# Side-chain replacements in a minibinder against EspC

The target is the excreted virulence factor EspC (Type VII ESX diderm) from Carbonactinospora thermoautotrophica.

Target sequence: MGMSAGVGDGFHVQPDGLVKVGDELSGLSDQIEKVAEQARAAAEPVAGLGRGWAAVQAFQECAEAWGQHLRGAAERARAAGDRLKLTASKYAAADDLARMTFHRVLRDLGGQARW

Starting binder sequence: MKEVAKEVEELIEKYKNHKKARKFLKALLSAVETAMQIDDPDFHKVAEKQFETIIKLFKEDIANE

Predicted starting complex, target first:
């Protein structure tokens, strides 16, 4: 905990707590992007299989939609992580603000991850 | 999601001598396992419904061959 000795310092906000959550969201974004590519790649072996099979088309469409959806979620998670780090850097006395921003961002990510 | 993976594994064994079906089902199992890497119950609910639909279509497709 980096408590400042001076009154005007007011930095206790725990910016390393917000930075830690921001870094965790960036790591989640990286993991989601990796999974999105794996989902797209899973459909490659079925290309050309059973062109009369509705299951092949449905699988390919599902994998493509997943890739697009997951990349969007990864972008939003990274943006939320970046905003938390920015908030931590902007507010010396922002303990309450950072906690409110943190809760809002996590709720928005949960709502947008619904598919 | 574990239930979907189990059903796909059972289908792989059932159609092990059907080259096209086995290739499709192995790819589908790979996608199910990829979905399991996502720790999000709301995503799992949607993905399970999508996989169930794909499995239903597979059963119809192979029955019509």
């Amino acid at each position: 905990m980096g408590m400042s000795a001076g009154v005007g310092d007011g930095f206790h906000v725990q910016p390393d707590g917000l930075v830690k959550v921001g870094d965790e969201l960036s790591g989640l974004s990286d993991q989601i992007e990796k999974v999105a590519e794996q989902a797209r790649a899973a459909a490659e072996p079925v290309a050309g299989l059973g062109r009369g099979w509705a299951a092949v088309q449905a699988f390919q469409e599902c994998a493509e939609a997943w890739g697009q959806h997951l990349r969007g979620a990864a972008e939003r998670a990274r943006a939320a992580g970046d905003r938390l780090k920015l908030t931590a850097s902007k507010y010396a006395a922002a303990d309450d603000l950072a906690r409110m921003t943190f809760h809002r961002v996590l709720r928005d990510l949960g709502g947008q991850a619904r598919w | 999601m574990k239930e979907v993976a189990k059903e796909v594994e059972e289908l792989i064994e059932k159609y092990k001598n059907h080259k096209k079906a086995r290739k499709f089902l192995k790819a589908l199992l790979s996608a199910v396992e990829t979905a399991m890497q996502i720790d999000d119950p709301d995503f799992h609910k949607v993905a399970e419904k999508q996989f169930e639909t794909i499995i239903k279509l597979f059963k119809e497709d192979i029955a019509n061959e």

All structures and binding outcomes here are computed predictions, not measurements.

## Round 1: Q37→M

The Q37→M variant is predicted to roughly preserve affinity. In helix 2 of the binder, Q37 lies against target V35 and hydrogen-bonds to target Q38. Methionine gives up both interactions and simply rests on Q38, while binder T34 also loses touch with V35. The hydrogen bond appears dispensable, perhaps because water is about as good a partner. The starting design remains the current lead.

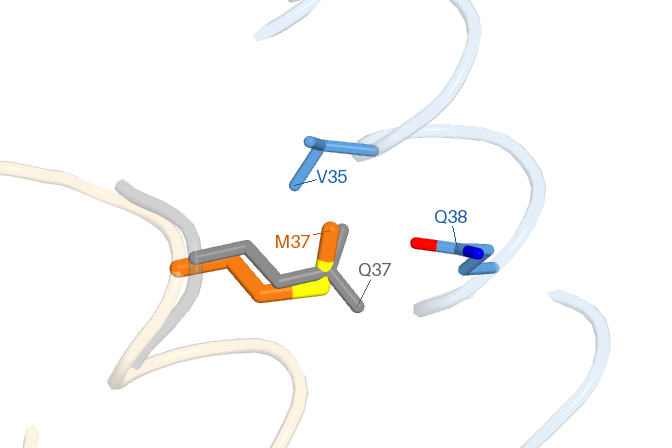
Q37→M beside target V35 and Q38, with the old side chain gray, the new one orange and target residues blue. These views use one predicted model apiece and draw its polar contacts as dashes; the description keeps to bonds found in a majority of the models.

## Round 2: K19→P and A35→F

With K19→P and A35→F, the modelled complex strengthens. Both lie in binder helix 2, though position 19 has no steady target contact before or after. Where A35 touches only target W66, the larger phenylalanine also reaches target A39. Around target W66, binder Q50 gains contact while F43 and A47 lose it, and F43 picks up target L70.

Better filling of a hydrophobic space is a plausible reason, but the proline could also contribute by restricting the backbone. Both replacements enter the current lead.

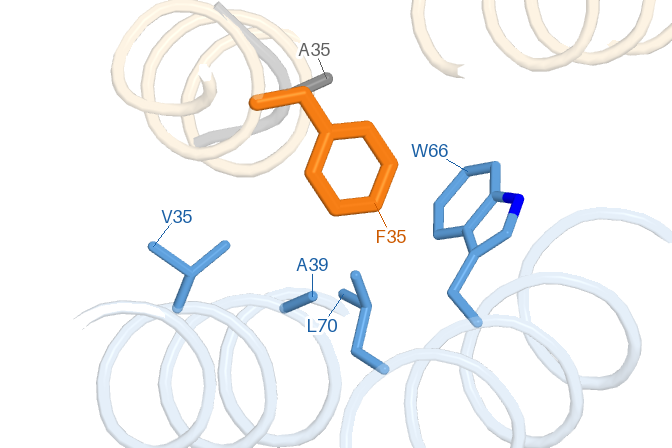
A35→F with target V35, A39, W66 and L70.

## Round 3: F24→I and Q50→N

Evaluated against the target, F24→I with Q50→N gives a predicted gain in affinity. In helix 2, isoleucine keeps the ring's contacts with target V46, W53 and V56 but lets go of A55 and F59. In helix 3, asparagine does glutamine's job with a shorter chain, lying against target C62 and W66 and hydrogen-bonding to the latter.

Binder K20 gains a hydrogen bond to the backbone of target L49, binder I62 meets target W53, and binder F43 returns to target W66. The smaller side chains may let the helices settle better, though their effects cannot be separated. Both are carried forward.

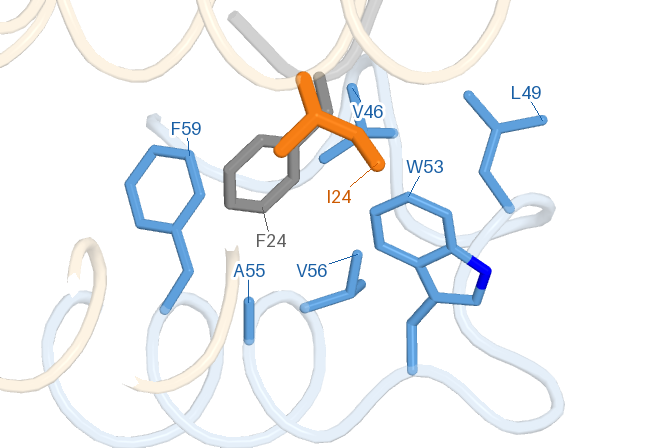
F24→I among target V46, L49, W53, A55, V56 and F59.

## Round 4: F51→Y and F58→V

Computationally, the design carrying F51→Y and F58→V binds less favorably than the current lead. These helix 3 phenylalanines each meet a target tryptophan, F51 at W66 and F58 at W53. Tyrosine only grazes target F59, C62 and W66, while valine touches target A55 instead of W53. The added hydroxyl may suit its nonpolar surroundings poorly, or valine may be too small for its site. Neither replacement is kept.

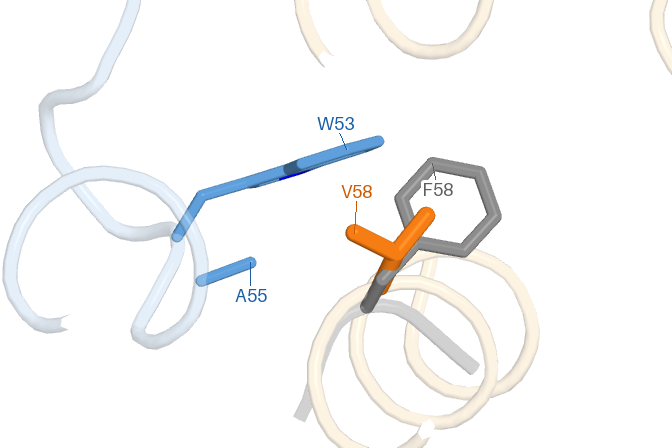
F58→V beside target W53 and A55.

## Round 5: I38→L and D61→F

For I38→L with D61→F, predicted binding deteriorates sharply. In the binder loop after helix 2, leucine keeps target V35 but trades L70 for Q31 and I32. In helix 3, D61 rests against target W53 and A54 and hydrogen-bonds to the backbone of A54 and A55. Phenylalanine retains only the W53 contact.

Those target alanines begin a helix, where backbone NH groups typically lack partners and welcome a carboxylate. Losing such a cap is a likely cost, although the loop replacement may share the blame. The current lead stands.

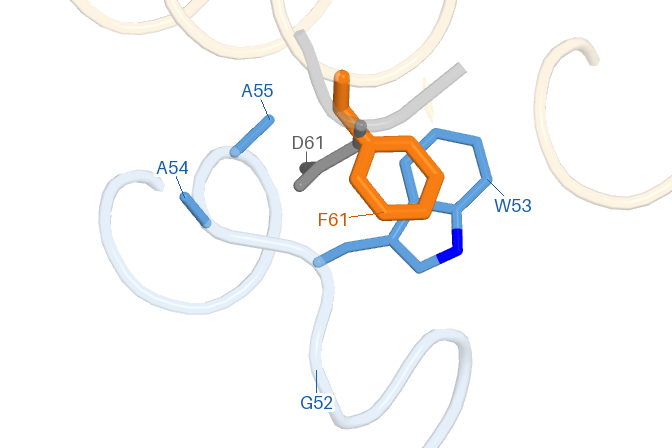
D61→F with target G52, W53, A54 and A55.

## Round 6: I24→V and D61→P

Under I24→V and D61→P, the expected affinity falls steeply. The variant cannot be placed reliably on the target, so there are no new contacts to read. Valine shortens a side chain that meets target V46, W53 and V56 in the current lead. Proline removes the carboxylate that bonds to the target backbone and may also distort binder helix 3, making it the likelier cause. Both are dropped.

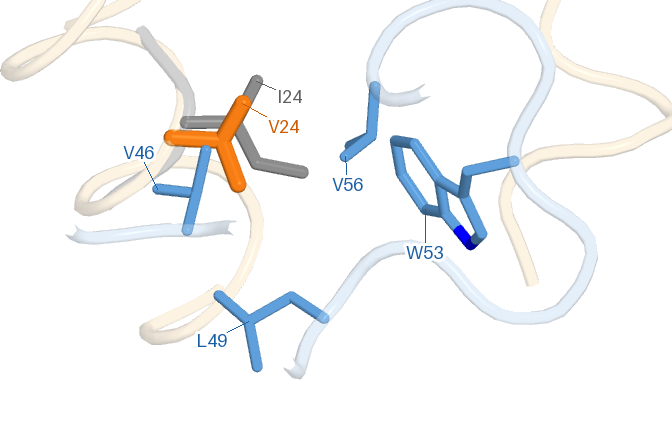
I24→V, laid onto the earlier design's pose, with target V46, L49, W53 and V56.

## Round 7: F43→A and I54→V

The variant with F43→A and I54→V is computed to keep about the same affinity. Both trim binder helix 3. F43 touches target W66, H69 and L70, whereas alanine just brushes L70. Valine at 54 keeps target A58 and F59 but loses C62. Meanwhile binder F35 shifts from target A39 to L70, which may partly cover for the missing ring. The current lead is unchanged.

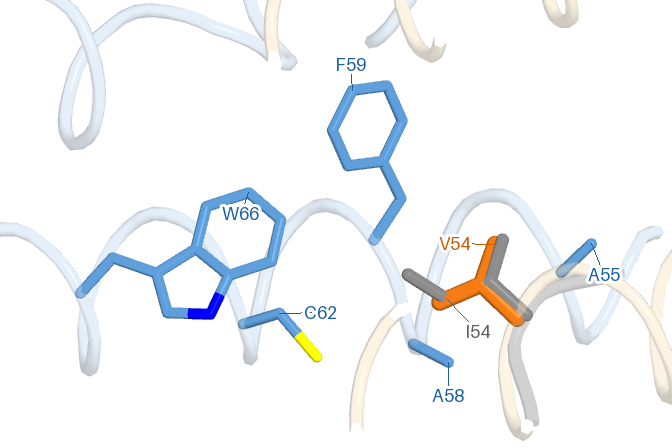
I54→V with target A55, A58, F59, C62 and W66.

## Round 8: F35→A and L57→V

Owing to F35→A and L57→V, the predicted complex weakens. Back at alanine, binder position 35 keeps target W66 but loses A39, and binder N50 loses its hydrogen bond to W66. In helix 3, V57 touches target A54 and A55 just as leucine does. Together with round 2, this suggests that position 35 benefits from more than a methyl group, though neither round changes it alone. The pair is discarded.

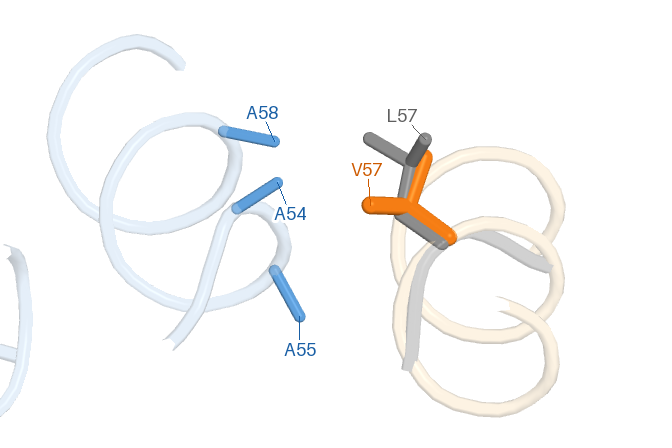
L57→V beside target A54, A55 and A58.

## Round 9: F35→L

Modelled against the target, F35→L brings a gain in affinity. Leucine stays on target W66 and gives up A39. Along the same binder helix, A27 now reaches target V46, and Q37 regains both its contact with target V35 and its hydrogen bond to target Q38.

Here the credit belongs to a single replacement. Leucine probably supplies enough hydrophobic bulk while letting helix 2 seat better than the broad ring allows. L35 joins the current lead.

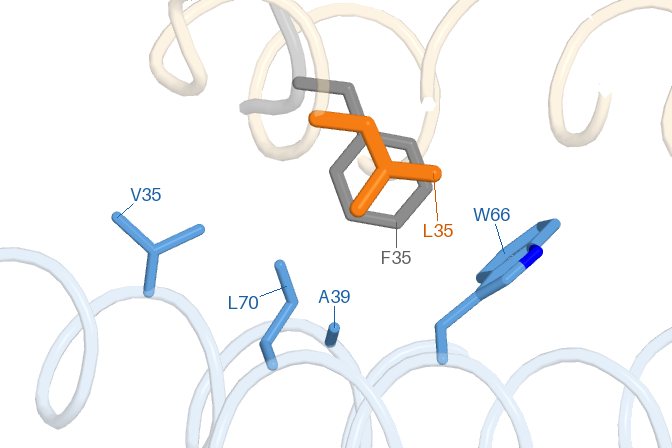
F35→L with target V35, A39, W66 and L70.

## Round 10: F58→I

In the computation, the F58→I design binds comparably to the current lead. Isoleucine touches target A55 in place of W53. Binder I24 also leaves W53, gaining target A55 and F59, while binder H18 comes onto the tryptophan. Losing the aromatic contact at binder position 58 therefore seems tolerable, and is unlikely to explain round 4 by itself. The current lead keeps F58.

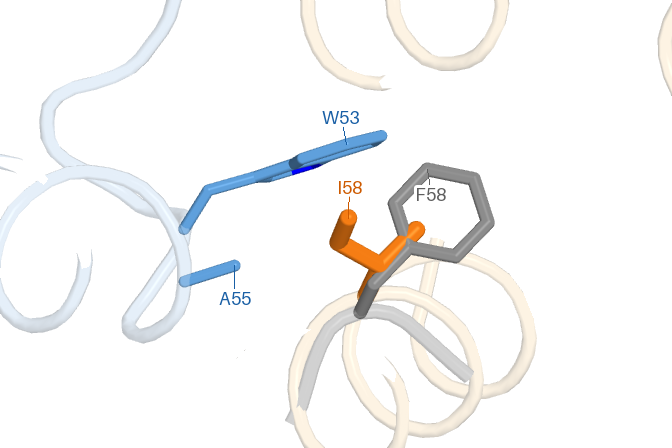
F58→I beside target W53 and A55.

## Round 11: I24→V and F58→L

With I24→V and F58→L, predicted binding holds about steady. Valine keeps target V46 and W53 but no longer reaches V56. Leucine touches both target W53 and A55, and binder H18 again meets W53. This patch seems to accept several hydrophobic shapes. The tolerance of V24 here also points toward the proline as the trouble in round 6. Neither replacement is adopted.

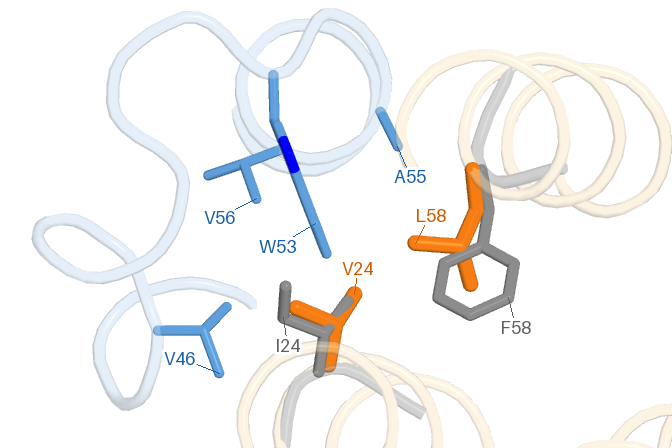
I24→V and F58→L with target V46, W53, A55 and V56.

## Round 12: L28→M and F51→A

Under L28→M and F51→A, the computed affinity hardly moves. In helix 2, methionine takes over leucine's contact with target F59. Alanine at 51 loses target W66 and finds no steady partner. The F51 ring thus looks dispensable for binding in this setting, so any harm from tyrosine in round 4 more likely comes from its hydroxyl than from lost packing. The current lead stays.

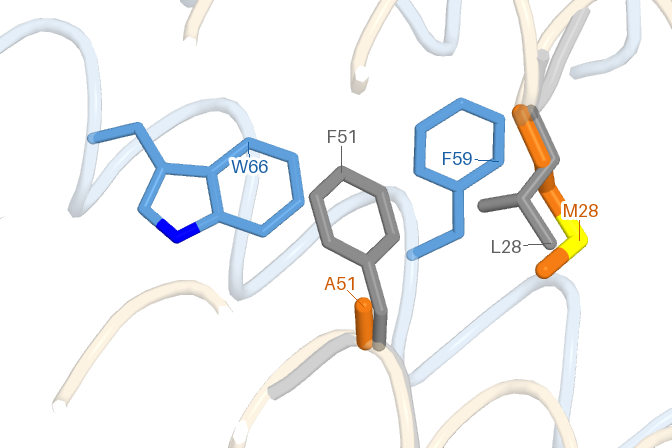
L28→M and F51→A with target F59 and W66.

## Round 13: H44→N and N50→D

The combination of H44→N and N50→D is predicted to leave affinity much as it is. Position 44, in binder helix 3, has no steady target contact with either side chain. Aspartate at 50 keeps the packing against target C62 and W66 and the hydrogen bond to W66. That makes chemical sense, since aspartate and asparagine both offer an oxygen to the indole NH. Neither is carried forward.

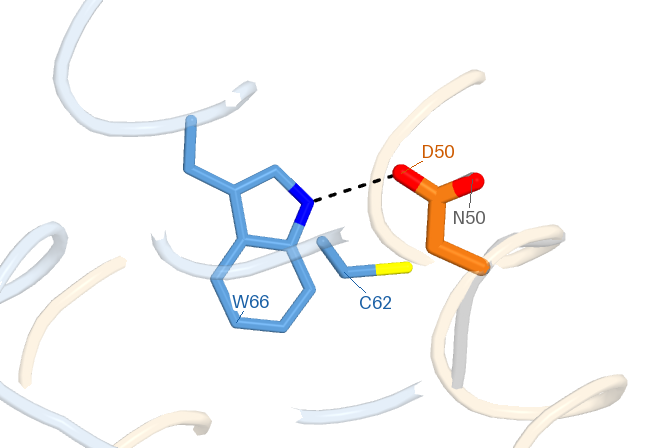
N50→D beside target C62 and W66.

## Round 14: K20→N and D61→V

With K20→N and D61→V, the modelled complex weakens greatly, and no reliable binding arrangement emerges. In the current lead both positions hydrogen-bond to the target backbone, K20 at L49 and D61 at A54 and A55. Asparagine has less reach than lysine, and a valine side chain cannot hydrogen-bond at all. The result echoes the earlier losses of D61, though K20 may matter too. Both replacements are rejected.

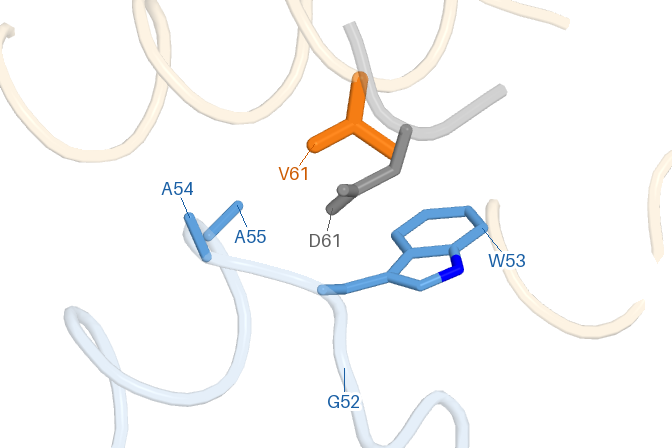
D61→V with target G52, W53, A54 and A55.

## Round 15: I54→L

Evaluated against the target, I54→L shows essentially no change in predicted affinity. Leucine keeps isoleucine's contacts with target A58, F59 and C62 and extends to W66. With valine also tolerated in round 7, this helix 3 position seems content with any of these branched aliphatic side chains, and the added contact brings no evident benefit. The current lead retains I54.

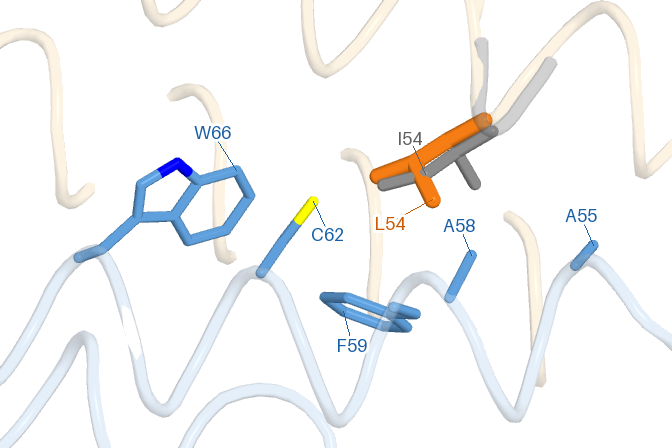
I54→L among target A55, A58, F59, C62 and W66.

## Round 16: K23→L and E65→D

Computationally, the design with K23→L and E65→D binds about as well as the current lead. In helix 2, leucine rests on target L49 as lysine does, suggesting that this contact uses lysine's hydrocarbon stem and not its charge. At the binder's C-terminus, aspartate lies against target W53, which glutamate only skims. Neither is taken up.

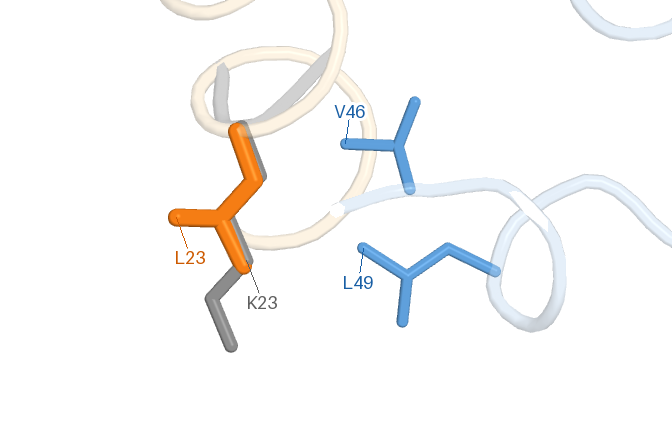
K23→L beside target V46 and L49.

## Round 17: K2→E and T34→V

For K2→E with T34→V, expected binding stays about level. The charge reversal is in binder helix 1, at a position with no steady target contact. In helix 2, valine swaps threonine's hydroxyl for a methyl, keeping target Q38 and adding A39, while binder I38 loses target I32. The similar shapes may explain the small effect. The current lead is kept.

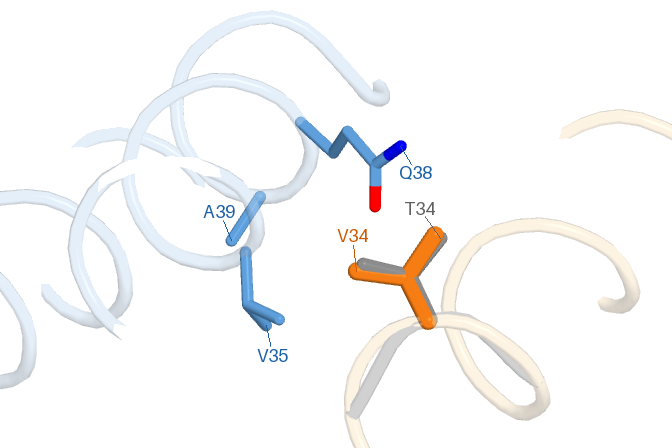
T34→V with target V35, Q38 and A39.

## Round 18: F51→W and D61→Y

Under F51→W and D61→Y, predicted affinity drops far below that of the current lead. No trustworthy placement is found, so any explanation rests on the old contacts. Tryptophan may crowd target W66, and tyrosine is probably too long to reproduce aspartate's bonds to the backbone of target A54 and A55. Both are set aside.

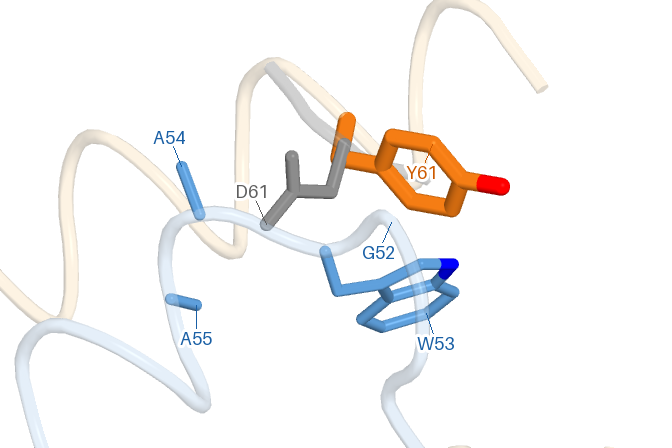
D61→Y, laid onto the earlier design's pose, with target G52, W53, A54 and A55.

## Round 19: K23→I and I62→M

The variant with K23→I and I62→M is predicted to roughly preserve affinity. Isoleucine at 23 keeps target L49 and adds P45, while methionine, late in helix 3, maintains the contact with target W53. Binder K20 loses its hydrogen bond to target L49, as in round 10, again without a clear penalty. The current lead does not change.

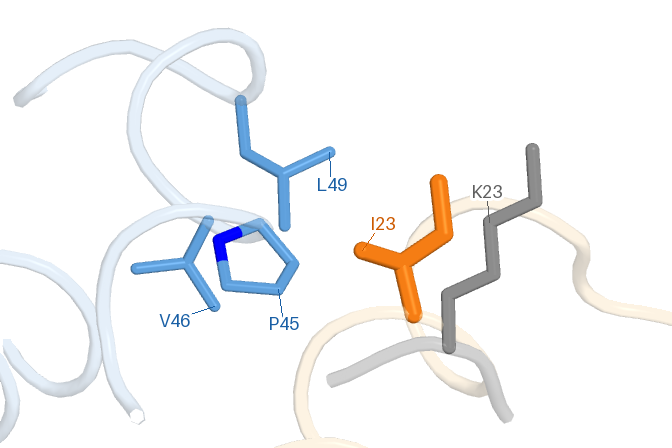
K23→I beside target P45, V46 and L49.

## The final design

The best design is the one from round 9. It differs from the start by K19→P, F24→I, A35→L and Q50→N, and is predicted to bind far better, with a confidently modelled interface.

Final binder sequence: MKEVAKEVEELIEKYKNHPKARKILKALLSAVETLMQIDDPDFHKVAEKNFETIIKLFKEDIANE

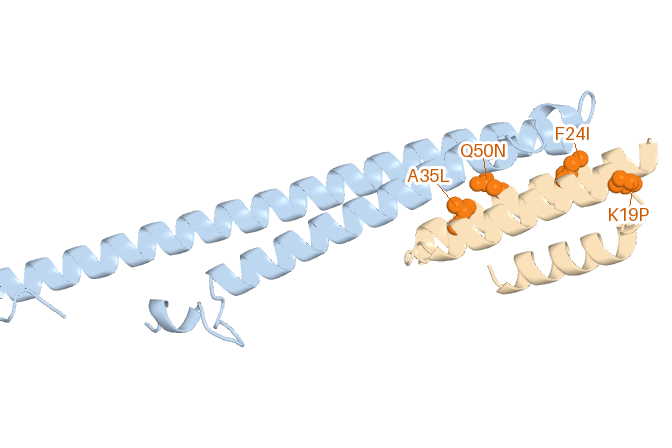
The whole final complex, with the target pale blue, the binder pale orange and side chains that differ from the start as orange spheres.

## What this target wants from a binder

The predictions most consistently favor aspartate at binder position 61, hydrogen-bonded to the backbone of target A54 and A55. Every variant that loses it, whether to phenylalanine, proline, valine or tyrosine, fares far worse. Each carries a second replacement, so the case rests on repetition. The hydrogen bonds from binder K20 and Q37 appear much easier to spare.

Around target W66, the predictions favor a medium-sized hydrophobic residue at binder position 35, where leucine beats phenylalanine directly, and a hydrogen-bond acceptor at 50, where asparagine and aspartate both serve. Across target V46, W53 and F59, they favor a nonpolar face built from binder positions 24, 28, 54 and 58. Isoleucine or valine suits 24, leucine or methionine 28, a branched aliphatic residue 54, and phenylalanine, leucine or isoleucine 58.

Besides replacing D61, the combinations to avoid are tyrosine at binder position 51 with valine at 58, and alanine at 35 with valine at 57. More hydrophobic side chains at 23, 34 and 37 bring no predicted gain, and the rings at 43 and 51 can each be lost in the pairs tried. Overall, the predictions favor a well-fitted hydrophobic face over a bulkier one, with the aspartate kept against the target backbone.